Sequence edits to a nanobody directed at a DnaJ domain-containing protein

The target is a DnaJ domain-containing protein from Gammaproteobacteria, and the sequence used here may represent only one domain of it.

Target sequence: MLNERRRQESGPAKPSEDLSTAEAYALLELKKGCSPEELKRAYRRMMNRYHPDKLASKGLPEEMMRIATEKTRKIKAAYEHLRQVHSTR

The site is a mostly helical surface with an adjoining loop, and it presents both nonpolar and charged side chains. The binder is a nanobody (VHH) of 119 residues.

Starting binder sequence: QVKLEESGGGLVQAGRSLRLSCAASEHPSSNTVLGWFRQAPGKERESVAVINLNNGRLSYADSVKGRFTISRDNAKKTLYLQMNSLKPEDTAVYYCAALSIRLLRVESWGQGTQVTVSS

Structure prediction before any mutation:
Amino acid sequence: MLNERRRQESGPAKPSEDLSTAEAYALLELKKGCSPEELKRAYRRMMNRYHPDKLASKGLPEEMMRIATEKTRKIKAAYEHLRQVHSTR
Amino acid sequence: QVKLEESGGGLVQAGRSLRLSCAASEHPSSNTVLGWFRQAPGKERESVAVINLNNGRLSYADSVKGRFTISRDNAKKTLYLQMNSLKPEDTAVYYCAALSIRLLRVESWGQGTQVTVSS
Repeated sequence: MLNERRRQESGPAKPSEDLSTAEAYALLELKKGCSPEELKRAYRRMMNRYHPDKLASKGLPEEMMRIATEKTRKIKAAYEHLRQVHSTR
Repeated sequence: QVKLEESGGGLVQAGRSLRLSCAASEHPSSNTVLGWFRQAPGKERESVAVINLNNGRLSYADSVKGRFTISRDNAKKTLYLQMNSLKPEDTAVYYCAALSIRLLRVESWGQGTQVTVSS
């Protein structure tokens, strides 16, 4: 048990895909098997859409800025995760 | 789209209280931030108080903390703003708004209700 967790270093018979990998593709609006170029392009698109700096001039409540920061953090984590997934092969 | 209708504004003396209501046409989804904004003459609209329906978090502008309280009666589909210890600088048109968490934007505005605080 426990090989579906998060700080997974390289393990022996790991599952082909864990929940964080599937979530990462969904967060970036990508399909499994995308190219490295598609991955980077999706990352840029999501950062442009949700980055708090793009929203700051719109007068949104602090809570919306907080939500945007959280979305950006998740997008960055998804991108880094998928980069690792792609680089292991 | 949720329709929003504010009521409860008026003229009130400084130091007094007023309660605003915002009736919604339907239950908003949990992926919504509900809140109050205000716009004083010659100034930009600013957020006053919001509630995140996804997690229950409340947020207030610094200028109203400790004086204003946002609350909700889910059965009546009504959002409230209790405004205590009112000051002349609270004079503004107050708007109820529903914001999409997914889109990070206001999806619905009410028509506004005037609050005027006299000294």

Residues are numbered sequentially along each chain, so binder positions do not follow an antibody numbering scheme. All structures and effects on binding described here come from computation, not measurement.

In the starting model, the target's loop residue P61 rests against binder framework residues F37 and S47, together with V50 of CDR2 and L99 of CDR3. Target M64 is met by V33 of CDR1 and by L99. CDR2 faces the charged target residues E63 and R66, while CDR3 covers a largely nonpolar helical patch formed by target Y50, L55, M64, I67 and A68. Each design is made from the best design so far and compared with it. All edits are in the binder.

Design 1. The edit N54S shortens a polar CDR2 residue that has no persistent contact with the target. On this prediction, N54S would make binding no different. The serine also stays clear of the target, and exchanging one small polar side chain for another away from the interface probably leaves little to gain or lose. The starting sequence remains the best design so far.

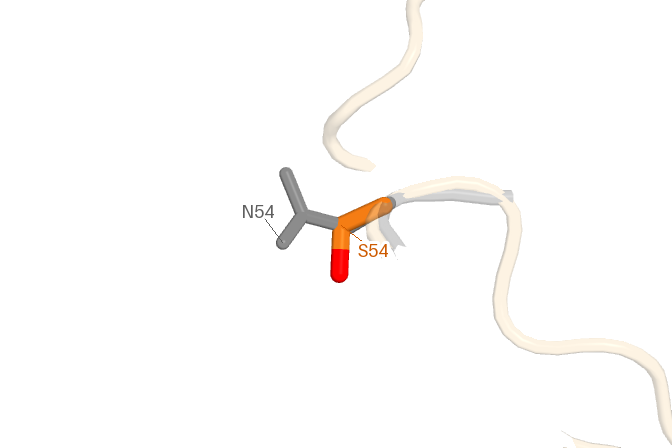
N54S, with no target residue near enough to draw; in the close-ups, the old side chain is gray, the new one orange and target residues blue. The close-ups each come from a single predicted structure, whose polar contacts are dashed; the text goes by what most predictions agree on, which may be fewer bonds.

Design 2. I101R places a long, positively charged side chain in CDR3, where the isoleucine lies against target I67. The edit appears inconsequential for predicted binding. The arginine still touches I67, although binder V50 loses contact with target E63 and binder L104 with target M64. The hydrocarbon portion of arginine may be an adequate substitute for isoleucine here. The edit is not kept.

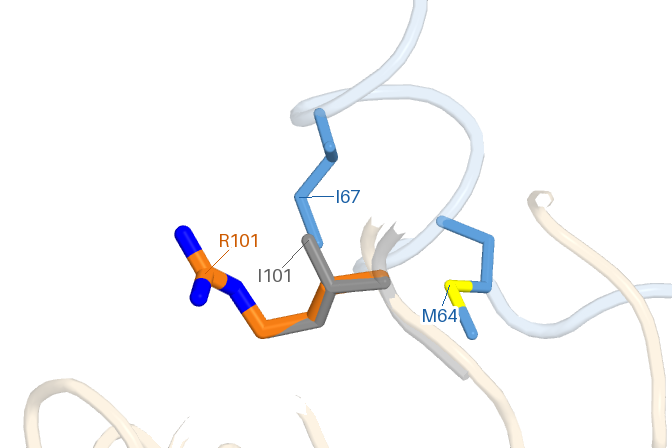
I101R, with target M64 and I67.

Design 3. N52E alters a CDR2 asparagine that lies against target E63 and hydrogen-bonds to it. For the N52E variant, predicted affinity for the target falls sharply relative to the best design so far. The variant cannot be placed reliably on the target, so its contacts are unknown. A plausible cause is that glutamate removes the amide that can donate a hydrogen bond to E63 and brings a second negative charge close to it. N52 is retained.

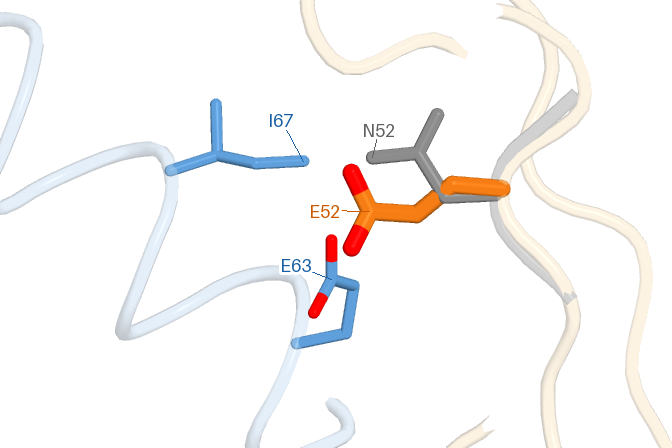
N52E, with the variant superimposed on the earlier design's pose and target E63 and I67 drawn.

Design 4. L99F/R105G changes two CDR3 residues: L99, which contacts target P61 and M64, and R105, which only grazes target M64. On this prediction, the pair would leave binding about the same. F99 keeps the leucine's contacts and also reaches target L60, while G105 has only marginal contact with L60 and M64. Elsewhere, binder S47 loses target P61 and binder L104 loses target I67. These gains and losses may offset one another, but the separate effects of the edits are unknown. Neither is carried forward.

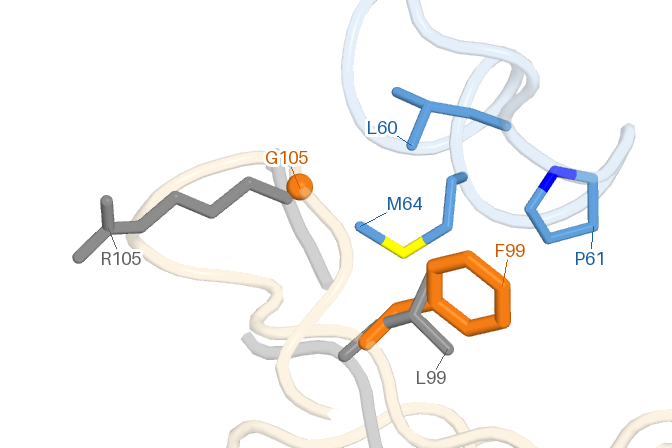
L99F/R105G, with target L60, P61 and M64.

Design 5. L104N puts a polar amide in place of the CDR3 leucine that covers target Y50, L55, M64, I67 and A68. The edit appears to have little consequence for modelled binding. N104 gives up M64, I67 and A68, keeps Y50 and L55, and now touches target R49 and hydrogen-bonds to its backbone. Neighbouring binder residues also gain interactions: I101 makes a backbone hydrogen bond to target Y50, and R102 makes one to target R49 as well as a salt bridge with target E29. The new polar contacts seem to compensate for the lost nonpolar ones. The starting sequence is still the best design so far.

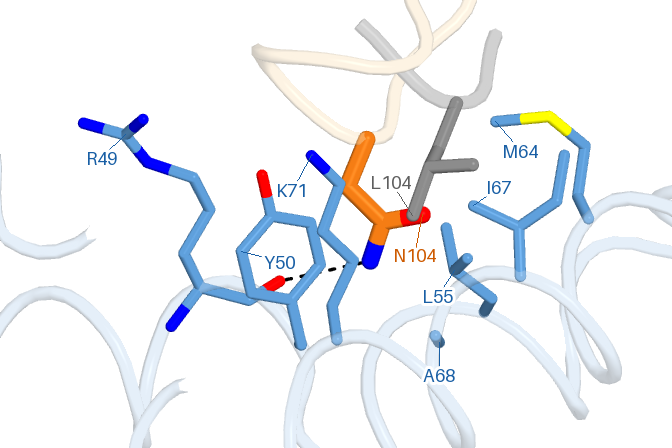
L104N, with target R49, Y50, L55, M64, I67, A68 and K71.

Design 6. V50A/L103W trims binder V50, which touches target P61 and E63 from CDR2, and enlarges CDR3 residue L103, which has no lasting target contact. For this variant, predicted affinity rises relative to the best design so far. A50 keeps P61 but no longer reaches E63, and W103 lies against target R49. Binder S59 gains a hydrogen bond to the backbone of E63, binder R102 forms a salt bridge with target E29, and binder L104 loses target I67. The broad tryptophan ring is a suitable partner for an arginine side chain, and the smaller alanine may let CDR2 settle differently against E63. Neither edit is tested alone, so the gain belongs to the pair. Both are carried forward in what is now the best design so far.

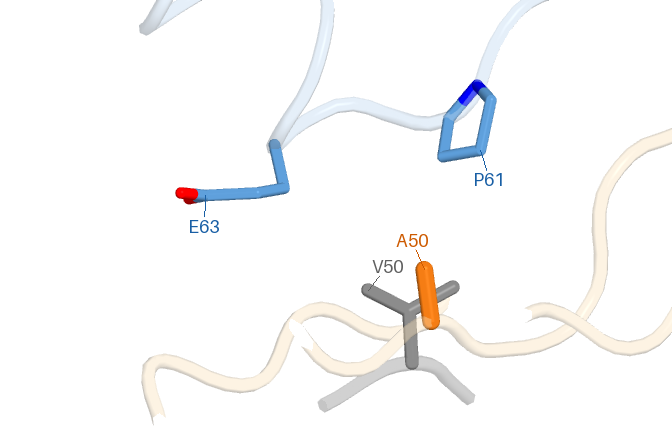
V50A, with target P61 and E63.

Design 7. S100F introduces an aromatic ring at a CDR3 serine that only brushes target M64. The edit appears detrimental to predicted binding. The phenylalanine has the same marginal contact with M64, so the contacts do not explain the loss. The added bulk might disturb the shape of CDR3. S100 is retained.

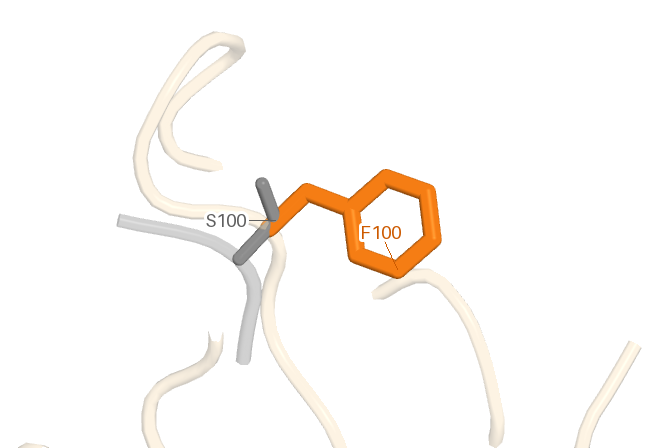
S100F, with no target residue close enough to be drawn.

Design 8. S59K replaces the CDR2 serine that touches target E63 and hydrogen-bonds to its backbone. For the S59K variant, computed affinity falls relative to the best design so far. K59 still touches E63, but the hydrogen bond is gone and no salt bridge replaces it, despite the opposite charges. The short serine probably holds its hydroxyl at a distance from the target backbone that a lysine cannot match. The edit is dropped.

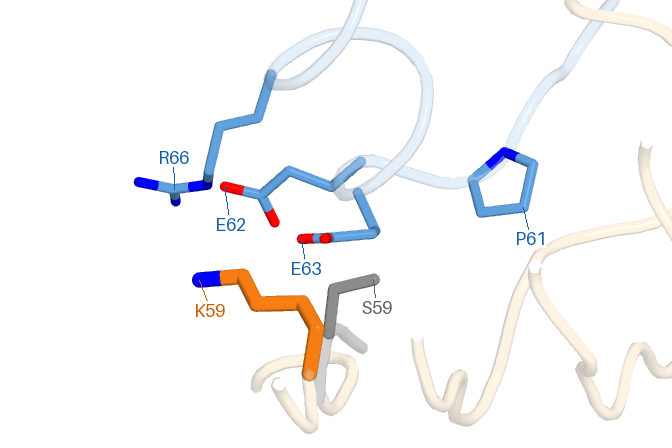
S59K, with target P61, E62, E63 and R66.

Design 9. N52K places a positive charge at the CDR2 asparagine that hydrogen-bonds to target E63. On this prediction, N52K would make binding weaker. The lysine touches target E63 and I67, and binder S59 gains contact with target E62, but K52 forms neither a hydrogen bond nor a salt bridge with E63. Together with design 3, this suggests that the position depends on the length and hydrogen-bonding geometry of asparagine, which a complementary charge does not replace. N52 is again retained.

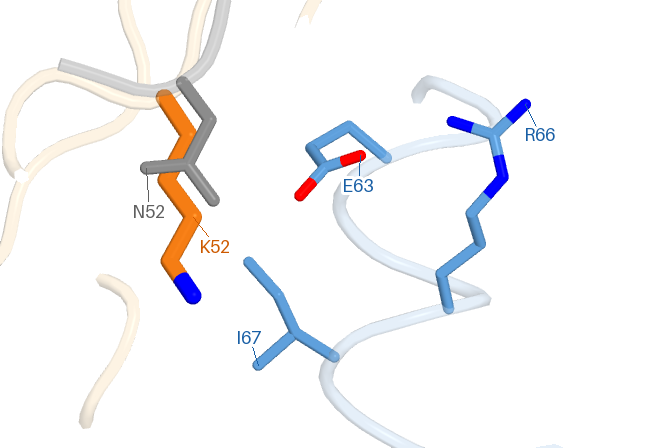
N52K, with target E63, R66 and I67.

Design 10. N52D/S59T makes size-conservative changes to two CDR2 residues that hydrogen-bond to target E63, with S59 binding its backbone. The pair appears detrimental to modelled binding. D52 and T59 both remain in contact with E63, but neither forms a hydrogen bond to it, and D52 sets a negative charge beside the target's own. Lost hydrogen bonding and charge repulsion are likely contributors, although the share of each edit cannot be separated. Neither edit is kept.

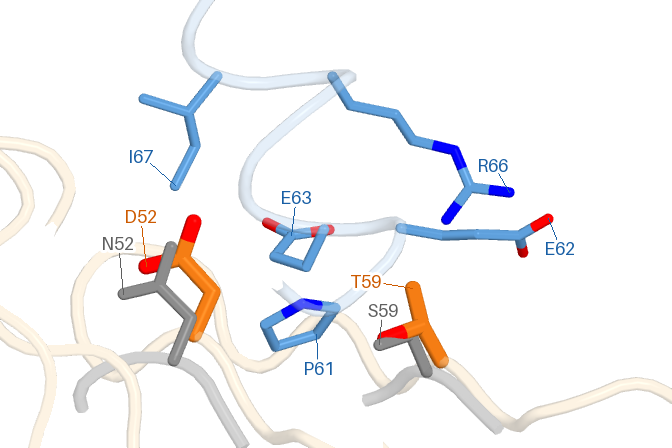
N52D/S59T, with target P61, E62, E63, R66 and I67.

Design 11. R57W replaces a CDR2 arginine that touches target E63 and R66, forming a salt bridge with the former while sitting near the like charge of the latter. For the R57W variant, predicted affinity falls relative to the best design so far. The tryptophan lies against R66 and has no contact with E63. Although the like-charge pairing is gone, a bulky, uncharged ring may suit the surroundings of E63 less well than a flexible, positive side chain. R57 is retained.

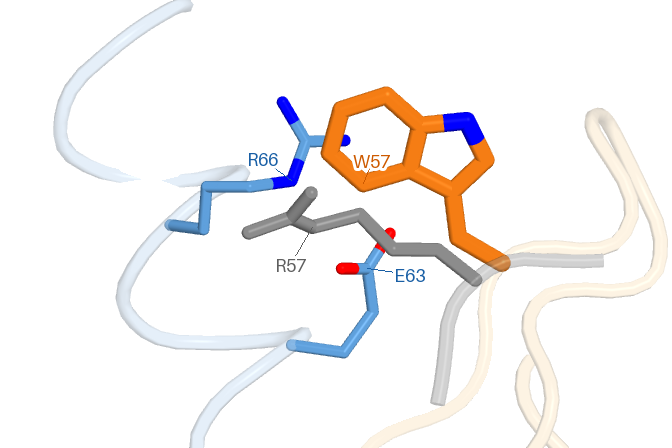
R57W, with target E63 and R66.

Design 12. R105K exchanges one basic residue for another at a CDR3 position that only skims target M64. On this prediction, the edit would make binding no different. The lysine keeps both the charge and the marginal contact. As with the glycine in design 4, the result is consistent with a side chain that contributes little to the interface. Design 6 remains the best design so far.

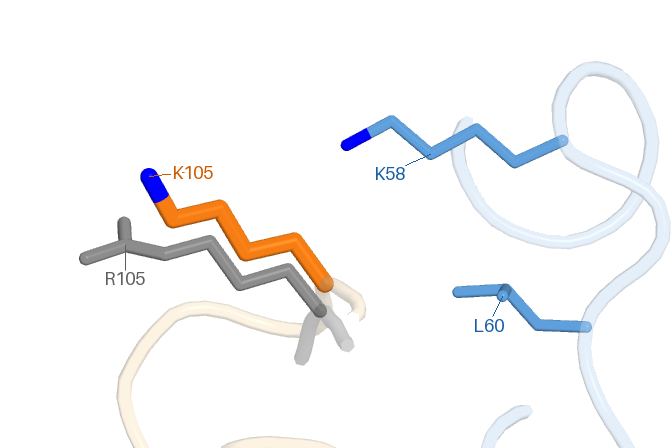
R105K, with target K58 and L60.

Design 13. L104P introduces proline at the CDR3 leucine that now contacts target Y50, L55, M64 and A68. The edit appears beneficial to predicted binding. P104 keeps Y50 and L55, releases M64 and A68, and touches target R49. Binder I101 gains a backbone hydrogen bond to target Y50, and binder S59 gains contact with target E62. Proline restricts the backbone and may hold CDR3 in a shape that fits beside Y50. Asparagine gave similar contacts without a gain in design 5, albeit in a different background, so the contacts alone do not account for the result. This variant becomes the best design so far.

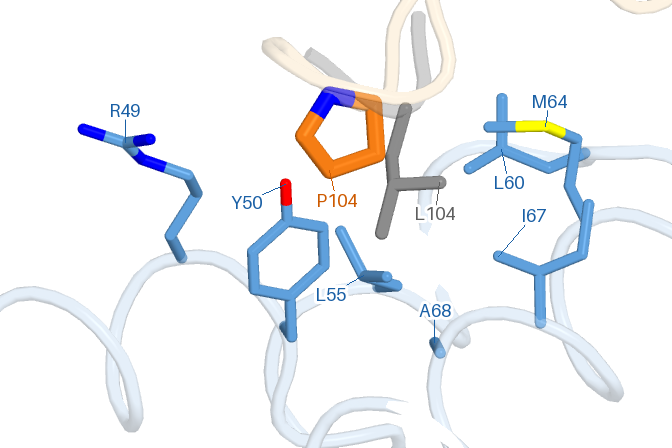
L104P, with target R49, Y50, L55, L60, M64, I67 and A68.

Design 14. S59H/R105P changes CDR2 residue S59, which touches target E62 and E63 and hydrogen-bonds to the E63 backbone, and CDR3 residue R105, which grazes target M64. For this variant, computed affinity falls steeply relative to the best design so far. The model finds no dependable binding arrangement, so there are no new contacts to interpret. Histidine may be too large to preserve the serine's hydrogen bond, and a second consecutive proline may distort CDR3. Either or both could be responsible, and both edits are discarded.

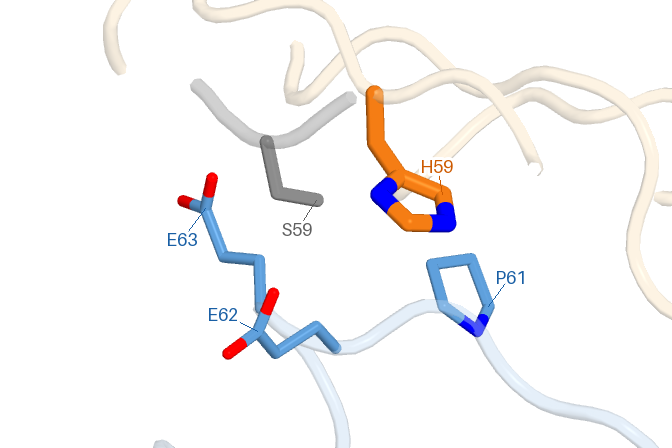
S59H, with target P61, E62 and E63.

Design 15. P104M places a long, flexible, nonpolar side chain where the CDR3 proline touches target R49, Y50 and L55. On this prediction, P104M would make binding stronger. M104 gives up R49, keeps Y50 and L55, and regains target M64 and A68, while the backbone hydrogen bond between binder I101 and target Y50 persists. Leucine touched the same residues in design 6 but without that bond. The unbranched methionine may therefore fill the nonpolar patch while allowing the CDR3 backbone to stay close to Y50, which suggests that proline's rigidity is not required. This variant is now the best design so far.

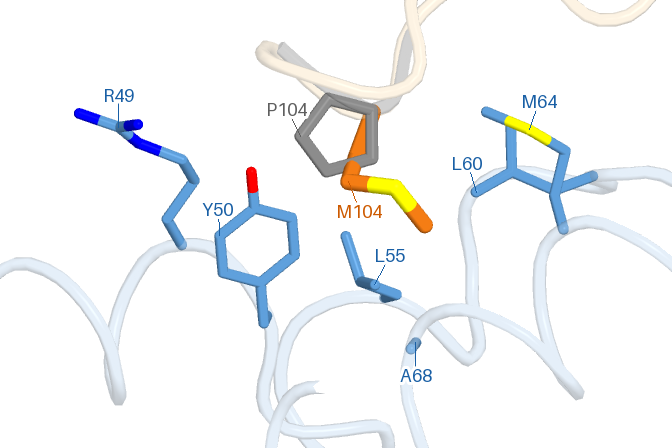
P104M, with target R49, Y50, L55, L60, M64 and A68.

Design 16. R57K shortens the basic CDR2 residue that forms a salt bridge with target E63 and lies against target R66. The edit appears inconsequential for predicted binding. The lysine loses the salt bridge and the close contacts with both residues, while its charge remains near R66. The salt bridge thus seems dispensable in this background, and its loss alone is unlikely to explain design 11. Positive charge or flexibility, which lysine shares with arginine and tryptophan lacks, may matter more. The edit is not kept.

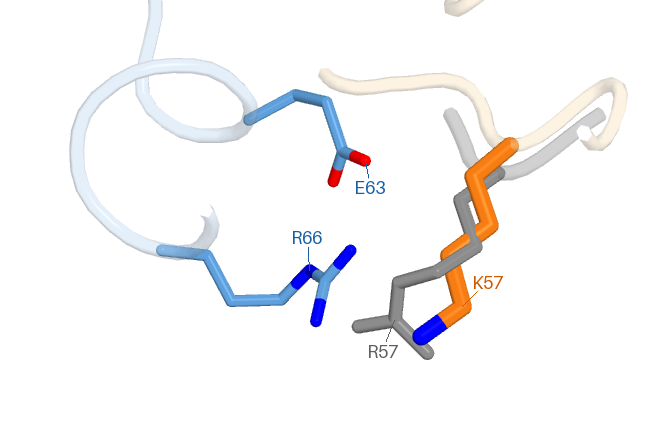
R57K, with target E63 and R66.

The best design overall is design 15, which differs from the starting sequence by V50A/L103W/L104M. It is predicted to bind far better than the starting design, and its interface is modelled with confidence.

Final binder sequence: QVKLEESGGGLVQAGRSLRLSCAASEHPSSNTVLGWFRQAPGKERESVAAINLNNGRLSYADSVKGRFTISRDNAKKTLYLQMNSLKPEDTAVYYCAALSIRWMRVESWGQGTQVTVSS

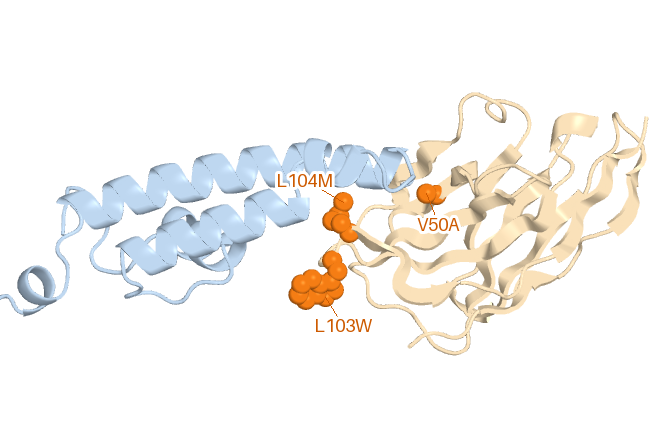
The whole final complex, with the target in pale blue, the binder in pale orange and the side chains that differ from the start as orange spheres.

The predictions favor a binder that meets target E63 with short, neutral hydrogen-bond donors, namely N52 and, for the E63 backbone, S59. Every variant that changes either residue is predicted to bind less well, including those that offer a complementary lysine. At binder position 57, a flexible basic residue is favored, with arginine and lysine about equal. Target P61 and M64 remain enclosed by binder V33, F37, S47, A50 and L99, a mostly nonpolar set of which V33, F37 and S47 are never varied.

In CDR3, the predictions favor methionine at position 104 against target Y50, L55, M64 and A68, with proline next and leucine behind it. They also favor tryptophan at 103 against target R49 in combination with alanine at binder position 50. In the final model, binder I101 and R102 make backbone hydrogen bonds to target Y50, and R102 forms a salt bridge with target E29 despite lying near the like charge of R49. Binder positions 54, 101 and 105 tolerate serine, arginine and lysine, respectively, without a predicted gain. The changes to avoid, on these predictions, are a charged residue at 52, lysine at 59, the large aromatics tried at 57 and 100, and the combinations N52D/S59T and S59H/R105P.